Antibody mutations against a plant tyrosine decarboxylase

The target is a stretch of tyrosine decarboxylase from flowering plants, an enzyme that converts tyrosine to tyramine. The binder is an antibody Fv: one heavy and one light variable domain. Residues are numbered sequentially along each chain shown, not by an antibody scheme.

Target sequence: MWLVLRCYGIQGLRDHIRSHVRMAEAFEKMVKADERFKVVTDRKFALVCFRLRSQDKFGGADKQAANRLNRRLLEEVNAATSGPYMSSATVGGMFILRCAIGSTLTEEHHVSDAWKVVQDQATIILRNN

Starting design: VH: EVQLQESGPSLVKPSQTLSLTCSVTGDSIRYRTWSWIRKFPGNKLEYMGYIDYDEDKYYHPSLKSRISITRDTSKNQYYLQLNSVTTEDTATYYCARFTLTYWGQGTSVTVSS VL: DIVLTQSPATLSVTPGDSVSLSCRASQSVMPLLHWYQQKSHESPRLLIKYISRRESGIPSRFSGSGSGTDFTLSINSVETEDFGMYFCQQSWDEPYTFGGGTKLEIK

Structure prediction before any mutation:
Amino acid sequence: MWLVLRCYGIQGLRDHIRSHVRMAEAFEKMVKADERFKVVTDRKFALVCFRLRSQDKFGGADKQAANRLNRRLLEEVNAATSGPYMSSATVGGMFILRCAIGSTLTEEHHVSDAWKVVQDQATIILRNN
Amino acid sequence: EVQLQESGPSLVKPSQTLSLTCSVTGDSIRYRTWSWIRKFPGNKLEYMGYIDYDEDKYYHPSLKSRISITRDTSKNQYYLQLNSVTTEDTATYYCARFTLTYWGQGTSVTVSS
Amino acid sequence: DIVLTQSPATLSVTPGDSVSLSCRASQSVMPLLHWYQQKSHESPRLLIKYISRRESGIPSRFSGSGSGTDFTLSINSVETEDFGMYFCQQSWDEPYTFGGGTKLEIK
């Protein structure tokens, strides 16, 4: 962080952060547009938290089954050559995916491509389930 | 495959309420977000609003005081209600899945005395 | 509201011509800019989402590009089935808005 301030100055750092926040906003909007996914918490700065919805659409979700699907999705996306690198957390017993823009995605055109990788892996996982 | 079909009156008098139904086949409406769009004479499209799977709603600000979007999952239908219509509400009304990948055929509604 | 301005309003071409349709946004909407086709007496059909991603089943002669506020739909070698209205649409901010359309017609 302090090295970035030395190279950019305060305004340069603010512009850099605003660019990443805008890319995170775009990513979040793409996640919301895919009905298979749920944004878990409000986006904070450049971090988007989301998950695949439970496959049991008609009743009490099997949390362990939903968690296994989301863990598998994380692993497949992180193994993909062009996908975003993501991390995980557990919130209320639910395994969630976290995408931090700026450490993973650095250009606006990459946001759409990165999201497509996540979507394609989800399609494969849900087809095989 | 997913199919949407609008139904309702083709003629409504000014100051009355326009009520339209979208019937969906090939998918359950419970787990999706569903939209209403209209096209005015002159090819101007307006995104009117949506209802999501949690029954949260978005309405276009210019319509917010008189629009209502609701659903009935047991009938696999969702609805548009537009109160206090004027001749400016004359349009073709479309129901559509939120992603705008599936659209109904459209229903022409004229508001006229 | 984000205004999308499409030009030209009408484009008259012969089948086999290649064309470009312009959409300009009043602010950046990248990458949440989409293109639709509407033929006479039909519903709109999604062609391209996120500037350049073709929908399944859309012929490769359709392509999208753009950056910032300027976006282009290109049709390489127009076919007779391509005549109709074309709309751009943004989903960056509510209210979501459409452009005024470009009519592609036979010369």

The starting design straddles two kinds of surface. Its heavy chain faces the target's loops: heavy Arg32 and Arg97 form salt bridges with target Glu35, heavy Asp54 does so with target Lys38, heavy Tyr53 hydrogen-bonds to target Lys38 and Arg53, and heavy Phe98 rests against target Ala33. The light chain lies over helices. Light Trp92 covers target Arg22, Glu25, Ala26 and Lys29, light Asp93 pairs with target Lys29, light Leu32 and Tyr50 touch target Met30, and light Arg53 reaches target Lys116 and Gln119.

Structures and outcomes here are computed, not measured: each effect comes from comparing how a structure prediction model rates the interfaces. Whether any design really binds is unknown. Each design is compared with the baseline, the best design so far.

1. What does asparagine in place of light Tyr50, in the second light-chain loop, do to the design?
Result: The calculation neither favors nor disfavors it, and the baseline stays. Tyr50 rests on target Met30, whereas Asn50 makes only slight contact with target Ser112. Nearby, light Ser28, Pro31 and Arg53 lose contacts with target Arg22, Ala26 and Gln119. The contacts alone would suggest a loss, so they do not explain the level outcome.

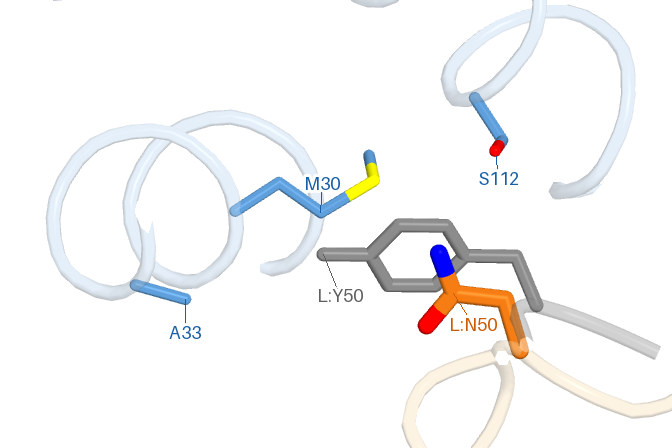
Light chain, asparagine (orange) in place of Tyr50 (gray), with target Met30, Ala33 and Ser112 in blue. In every panel, a dashed line is a polar contact in that particular model; a bond that most other predictions lack is treated as absent in the text.

2. How does the design respond to lysine in place of heavy Tyr31, in the first heavy-chain loop, together with isoleucine in place of light Asp93, in the third light-chain loop?
Result: The pair underperforms the baseline in silico, so neither mutation is kept. Heavy Tyr31 makes only marginal contact with target Glu35, while light Asp93 has a salt bridge with target Lys29. Neither new side chain is placed reliably. Giving up a negative charge opposite a lysine may contribute, but the two mutations are not separated.

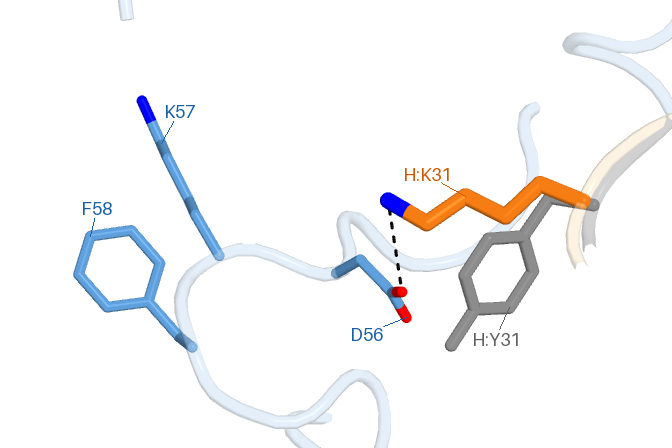
Heavy chain, lysine in place of Tyr31, with target Asp56, Lys57 and Phe58.

3. What follows from isoleucine in place of light Pro31, in the first light-chain loop?
Result: This single mutation is predicted to stabilize the complex, and it enters the baseline. Pro31 touches target Ala26; Ile31 instead reaches target Met30, Glu108 and Ser112, and neighboring light Met30 gains contact with target Arg22 and Met23. Some polar links disappear, including the one between light Asp93 and target Lys29. Greater nonpolar contact between the helices probably outweighs them.

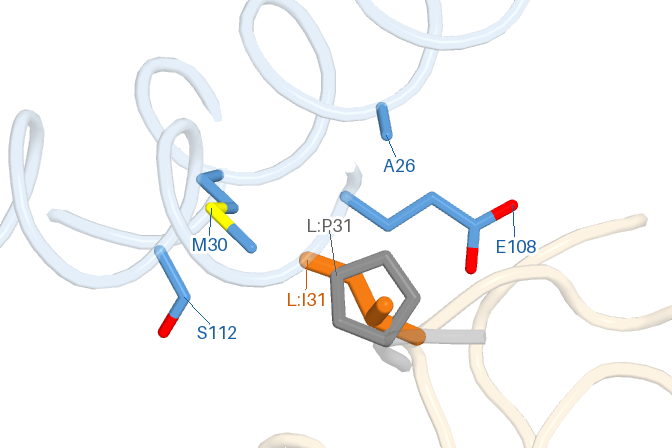
Light chain, isoleucine in place of Pro31, with target Ala26, Met30, Glu108 and Ser112.

4. What do glutamine in place of heavy Tyr31 and asparagine in place of heavy Arg32, neighbors in the first heavy-chain loop, do together?
Result: The pair outperforms the baseline in silico, and both mutations are carried forward. In this baseline Tyr31 contacts and hydrogen-bonds to target Asp56. Gln31 keeps that and adds hydrogen bonds to target Arg53, from its backbone and its side chain. Asn32 still touches target Glu35, as Arg32 does, and heavy Thr33 now touches it too. A polar, uncharged side chain plausibly suits position 31, between an arginine and an aspartate, though the two contributions cannot be divided.

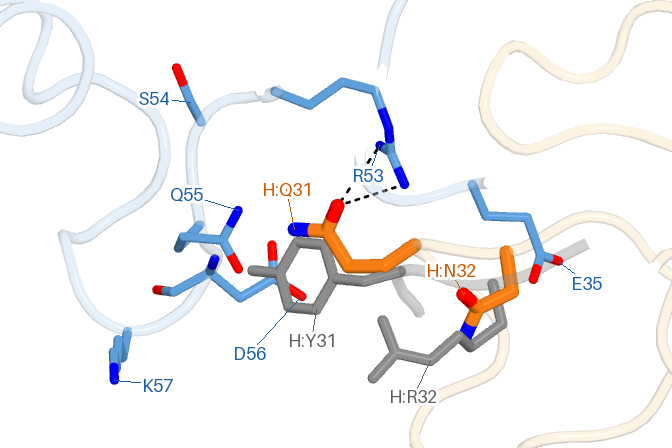
Heavy chain, glutamine in place of Tyr31 and asparagine in place of Arg32, with target Glu35, Arg53, Ser54, Gln55, Asp56 and Lys57.

5. What is the effect of serine in place of heavy Thr33, in the first loop, and serine in place of heavy Asp52, in the second?
Result: The calculation favors this pair over the baseline, and both serines stay. Ser33 keeps what Thr33 has, a backbone hydrogen bond and side-chain contact with target Glu35. Position 52 has no lasting target contact before or after. Heavy Phe98 gains contact with target Glu35, but heavy Gln31 loses its contacts with target Asp56, and heavy Asp54 its salt bridge with target Lys38. These contacts do not explain the gain.

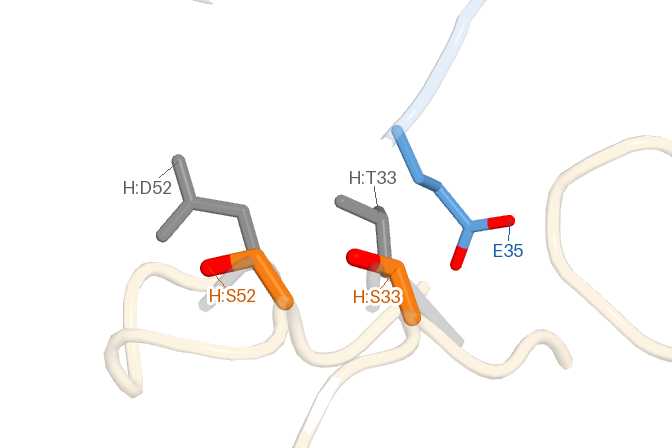
Heavy chain, serine in place of Thr33 and serine in place of Asp52, with target Glu35.

6. Can the design take arginine in place of heavy Ser33, along with histidine in place of light Ser91, in the third light-chain loop?
Result: The pair is predicted to destabilize the complex by a large margin, and the baseline stands. Arg33 keeps the contacts of Ser33 with target Glu35 and adds a hydrogen bond to the backbone of target Lys32. Meanwhile heavy Gln31 loses its side-chain bond to target Arg53, and heavy Phe98 its contact with target Glu35. Light Ser91 has only a faint contact with target Lys29, which His91 lacks. A long, charged side chain may disturb a spot held by a small one, but the histidine cannot be ruled out.

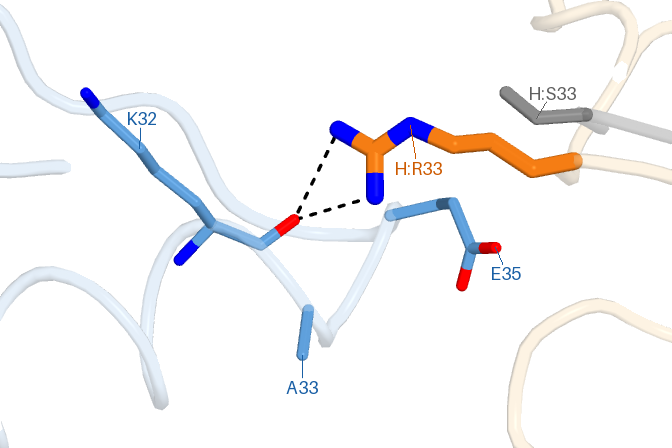
Heavy chain, arginine in place of Ser33, with target Lys32, Ala33 and Glu35.

7. What changes with arginine in place of heavy Asn32 and leucine in place of light Arg54, in the second light-chain loop?
Result: In silico the design performs level with the baseline, which is unchanged. Arg32 touches target Glu35 just as Asn32 does, but sits near the like charge of target Arg53, and heavy Ser33 loses its side-chain contact with Glu35. Position 54 has no lasting target contact either way. Attraction to the glutamate and repulsion from the arginine may roughly cancel.

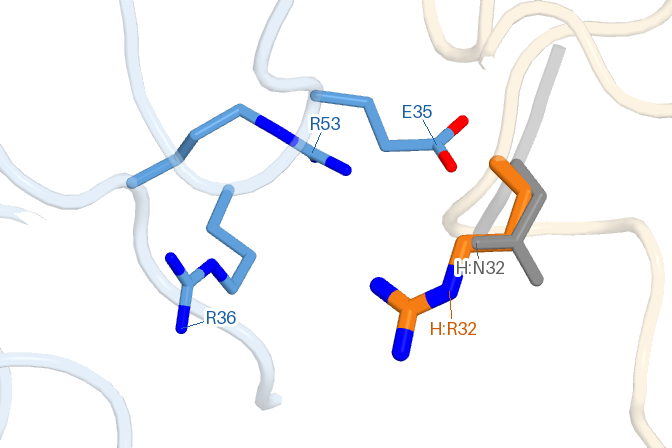
Heavy chain, arginine in place of Asn32, with target Glu35, Arg36 and Arg53.

8. And if arginine in place of heavy Asn32 comes with glutamate in place of light Asp93?
Result: No clear difference is predicted, and the baseline holds. Arg32 again touches target Glu35 near the like-charged target Arg53, at the cost of heavy Ser33's side-chain contact. Light Asp93 has no lasting contact in this baseline, and Glu93 only grazes target Lys29. Keeping an acid at position 93 preserves its charge, which fits the small effect.

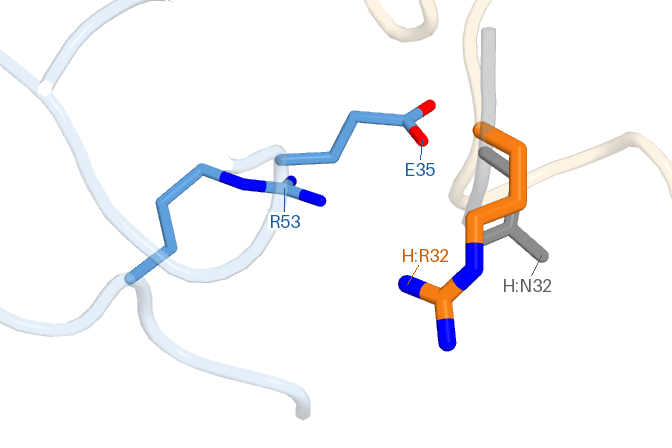
Heavy chain, arginine in place of Asn32, with target Glu35 and Arg53.

9. Does valine in place of heavy Ile29, in the first heavy-chain loop, alter the prediction?
Result: The calculation rates the two designs about equal, so the baseline remains. Neither side chain has a lasting target contact, although heavy Gln31 loses its side-chain hydrogen bond to target Arg53. Isoleucine and valine are both nonpolar and close in size, which fits a negligible effect.

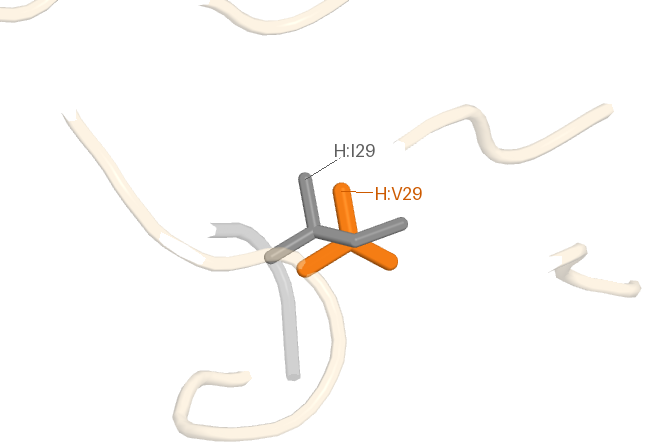
Heavy chain, valine in place of Ile29, with no target residue close enough to be drawn.

10. What happens with asparagine in place of heavy Asp56, in the second loop, and tyrosine in place of heavy Phe98, in the third?
Result: The pair is neither predicted to stabilize nor to destabilize the complex, and the baseline is kept. Heavy position 56 has no lasting target contact before or after. Tyr98 touches target Ala33 and Glu35, as Phe98 does, while heavy Ser33 loses its side-chain contact with Glu35. Both residues at 98 are aromatic, which may be why little changes.

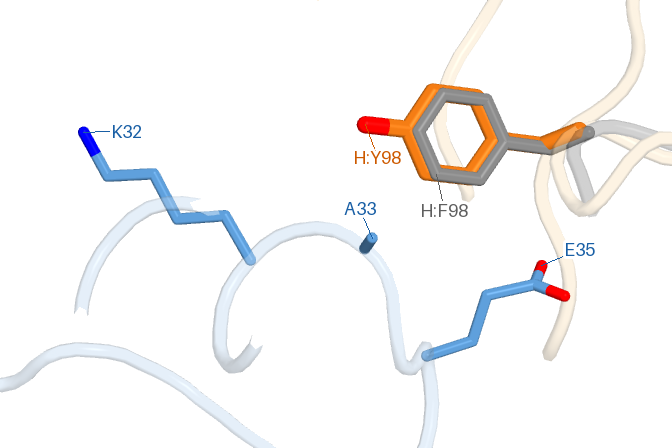
Heavy chain, tyrosine in place of Phe98, with target Lys32, Ala33 and Glu35.

11. How does the design fare with isoleucine in place of heavy Gln31 and tyrosine in place of light Trp92, in the third light-chain loop?
Result: It underperforms the baseline by a large margin in silico, and neither mutation is kept. Ile31 retains the backbone hydrogen bond to target Arg53 but loses the side-chain one, touching target Lys57 instead. Trp92 covers target Glu25, Ala26 and Lys29; Tyr92 keeps only the backbone hydrogen bond to Lys29. The smaller aromatic ring probably leaves helix surface uncovered, though the loss at position 31 may also count.

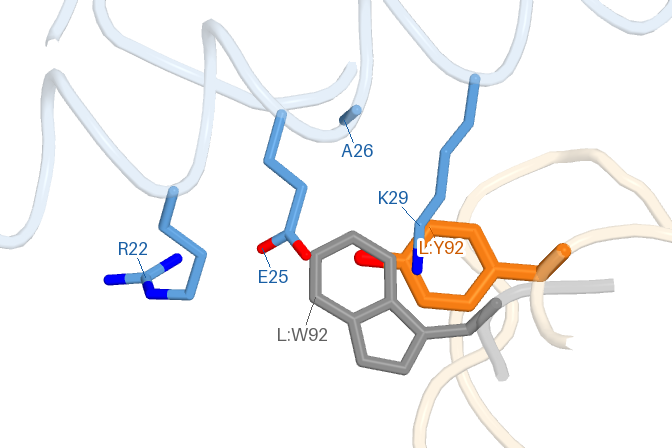
Light chain, tyrosine in place of Trp92, with target Arg22, Glu25, Ala26 and Lys29.

12. What does tyrosine in place of heavy Phe98 do on its own?
Result: It matches the baseline in the calculation, and the baseline stays. Tyr98 keeps the contacts with target Ala33 and Glu35, and heavy Gln31 gains contact with target Asp56. The added hydroxyl brings no new contact at position 98, consistent with an even outcome.

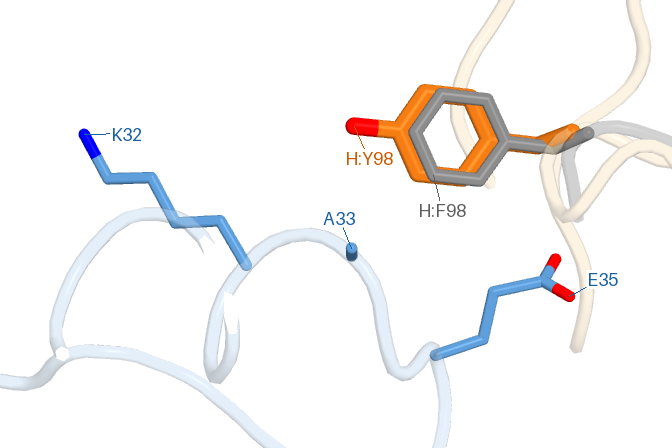
Heavy chain, tyrosine in place of Phe98 as a single mutation, with target Lys32, Ala33 and Glu35.

13. What results from tyrosine in place of heavy Gln31 and proline in place of light Ile31?
Result: The calculation disfavors this pair, and the baseline is retained. Tyr31 keeps the backbone hydrogen bond to target Arg53 and touches target Asp56 and Lys57, but the side-chain bond to Arg53 goes. Pro31 keeps target Met30 and loses Glu108, Val111 and Ser112. Polar links return from light Ser28 and Met30 to target Arg22, and from light Asp93 to target Lys29. Lost nonpolar contact at light position 31 is a likely factor, in line with the proline-to-isoleucine result.

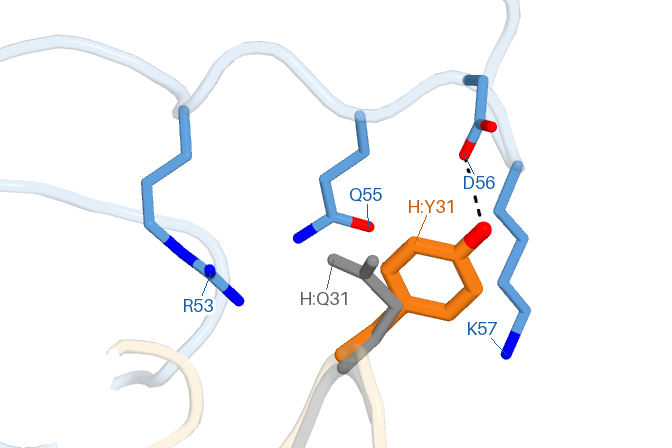
Heavy chain, tyrosine in place of Gln31, with target Arg53, Gln55, Asp56 and Lys57.

14. What do tyrosine in place of heavy Arg97, in the third heavy-chain loop, and methionine in place of light Ile31 do together?
Result: The design is predicted to do no better and no worse than the baseline, which stands. Arg97 gives up its salt bridge with target Glu35, and Tyr97 has no lasting contact. Heavy Ser33 and Tyr53 gain contacts with Glu35, while heavy Asn32 loses its own. Met31 keeps target Met30, Glu108 and Val111 but not Ser112. Methionine, also nonpolar and flexible, plausibly stands in for isoleucine.

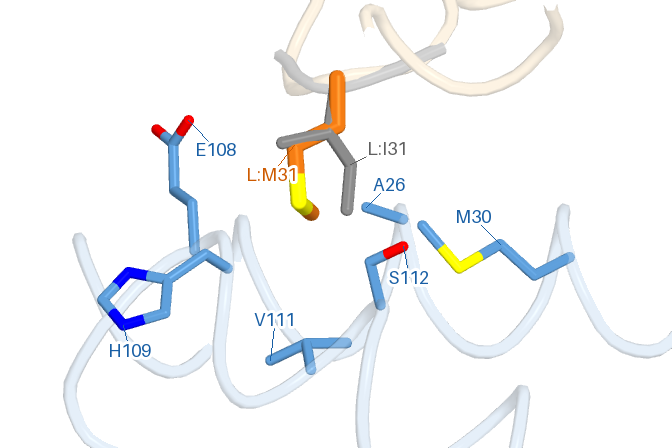
Light chain, methionine in place of Ile31, with target Ala26, Met30, Glu108, His109, Val111 and Ser112.

15. What is the outcome of tryptophan in place of light Ile31 and arginine in place of light Tyr50?
Result: The pair is strongly disfavored by the calculation, and the baseline is unchanged. Trp31 gains target Met23 and Ala26 but loses Ser112; Arg50 still touches target Met30. Light Arg53 gains a salt bridge with target Asp113 and loses its hydrogen bond to the backbone of target Ser112. Tryptophan's bulk may be too much here, but the contacts do not settle it, nor which mutation is responsible.

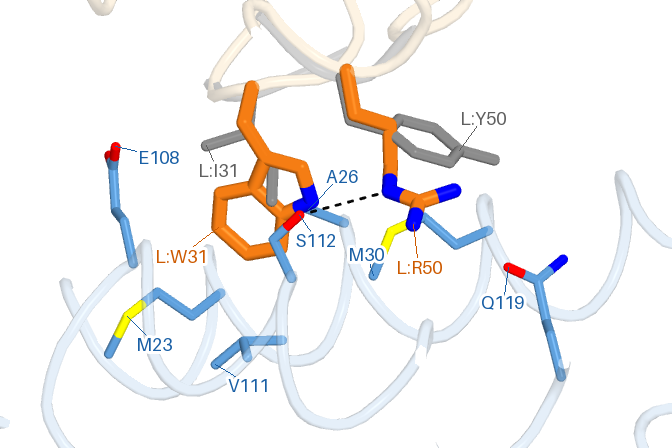
Light chain, tryptophan in place of Ile31 and arginine in place of Tyr50, with target Met23, Ala26, Met30, Glu108, Val111, Ser112 and Gln119.

16. What does lysine in place of heavy Phe98 do?
Result: The calculation again shows no clear preference, and the baseline stays. Phe98 lies against target Ala33 and Glu35; Lys98 only brushes target Lys32 and Glu35. Heavy Ser33 gains a side-chain hydrogen bond to Glu35, but heavy Arg97 loses its salt bridge there. Lysine's attraction to the glutamate may offset the lost aromatic contact.

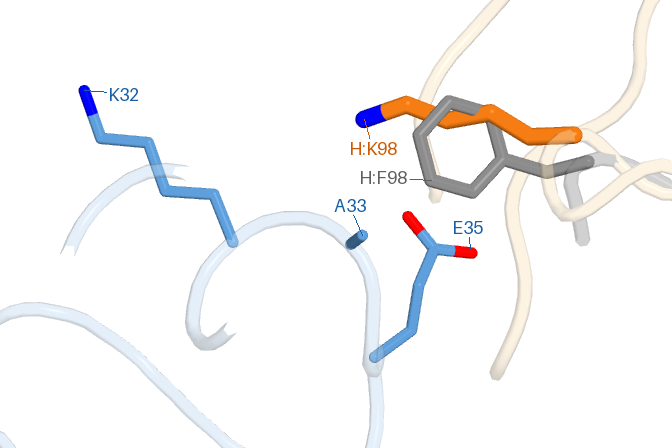
Heavy chain, lysine in place of Phe98, with target Lys32, Ala33 and Glu35.

The overall best is the design from trial 5, predicted to be far better than the start, with a moderately confident interface. It carries light Ile31 and heavy Gln31, Asn32, Ser33 and Ser52.

Final design: VH: EVQLQESGPSLVKPSQTLSLTCSVTGDSIRQNSWSWIRKFPGNKLEYMGYISYDEDKYYHPSLKSRISITRDTSKNQYYLQLNSVTTEDTATYYCARFTLTYWGQGTSVTVSS VL: DIVLTQSPATLSVTPGDSVSLSCRASQSVMILLHWYQQKSHESPRLLIKYISRRESGIPSRFSGSGSGTDFTLSINSVETEDFGMYFCQQSWDEPYTFGGGTKLEIK

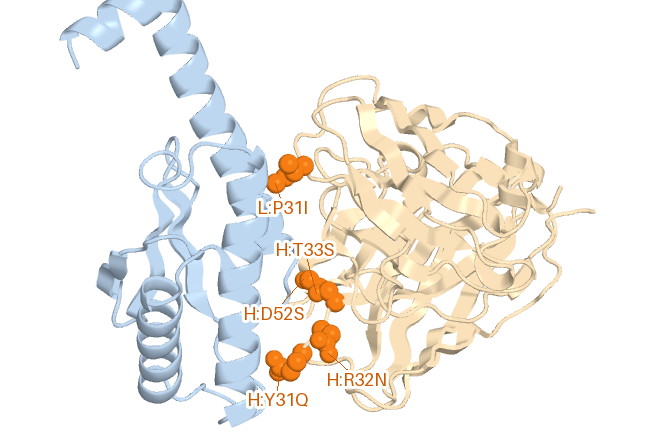
The whole final complex, target pale blue and binder pale orange, with the side chains that differ from the start as orange spheres.

What does this target want from a binder? Over the helices, the predictions favor nonpolar light-chain contact. Light position 31 gives the clearest lesson: isoleucine beats proline on its own, methionine appears tolerated, and tryptophan is best avoided, though it was tried only alongside another mutation. Light position 92 appears to want tryptophan's broad ring, again with a partner mutation clouding the evidence. Light Tyr50 can become asparagine at no predicted cost, while arginine there remains unresolved. An acid at light position 93 seems safer than isoleucine.

Facing the loops, heavy position 31 does best with glutamine, which can bond to target Arg53; lysine, isoleucine and tyrosine all appear in disfavored pairs. Heavy position 33 favors a small side chain beside target Glu35 and probably not arginine. Asparagine and arginine look interchangeable at heavy position 32, and heavy position 98 accepts phenylalanine, tyrosine or lysine. Target Glu35 is touched from several heavy positions, and losing the Arg97 salt bridge brings no clear predicted penalty, so no single partner for it looks indispensable.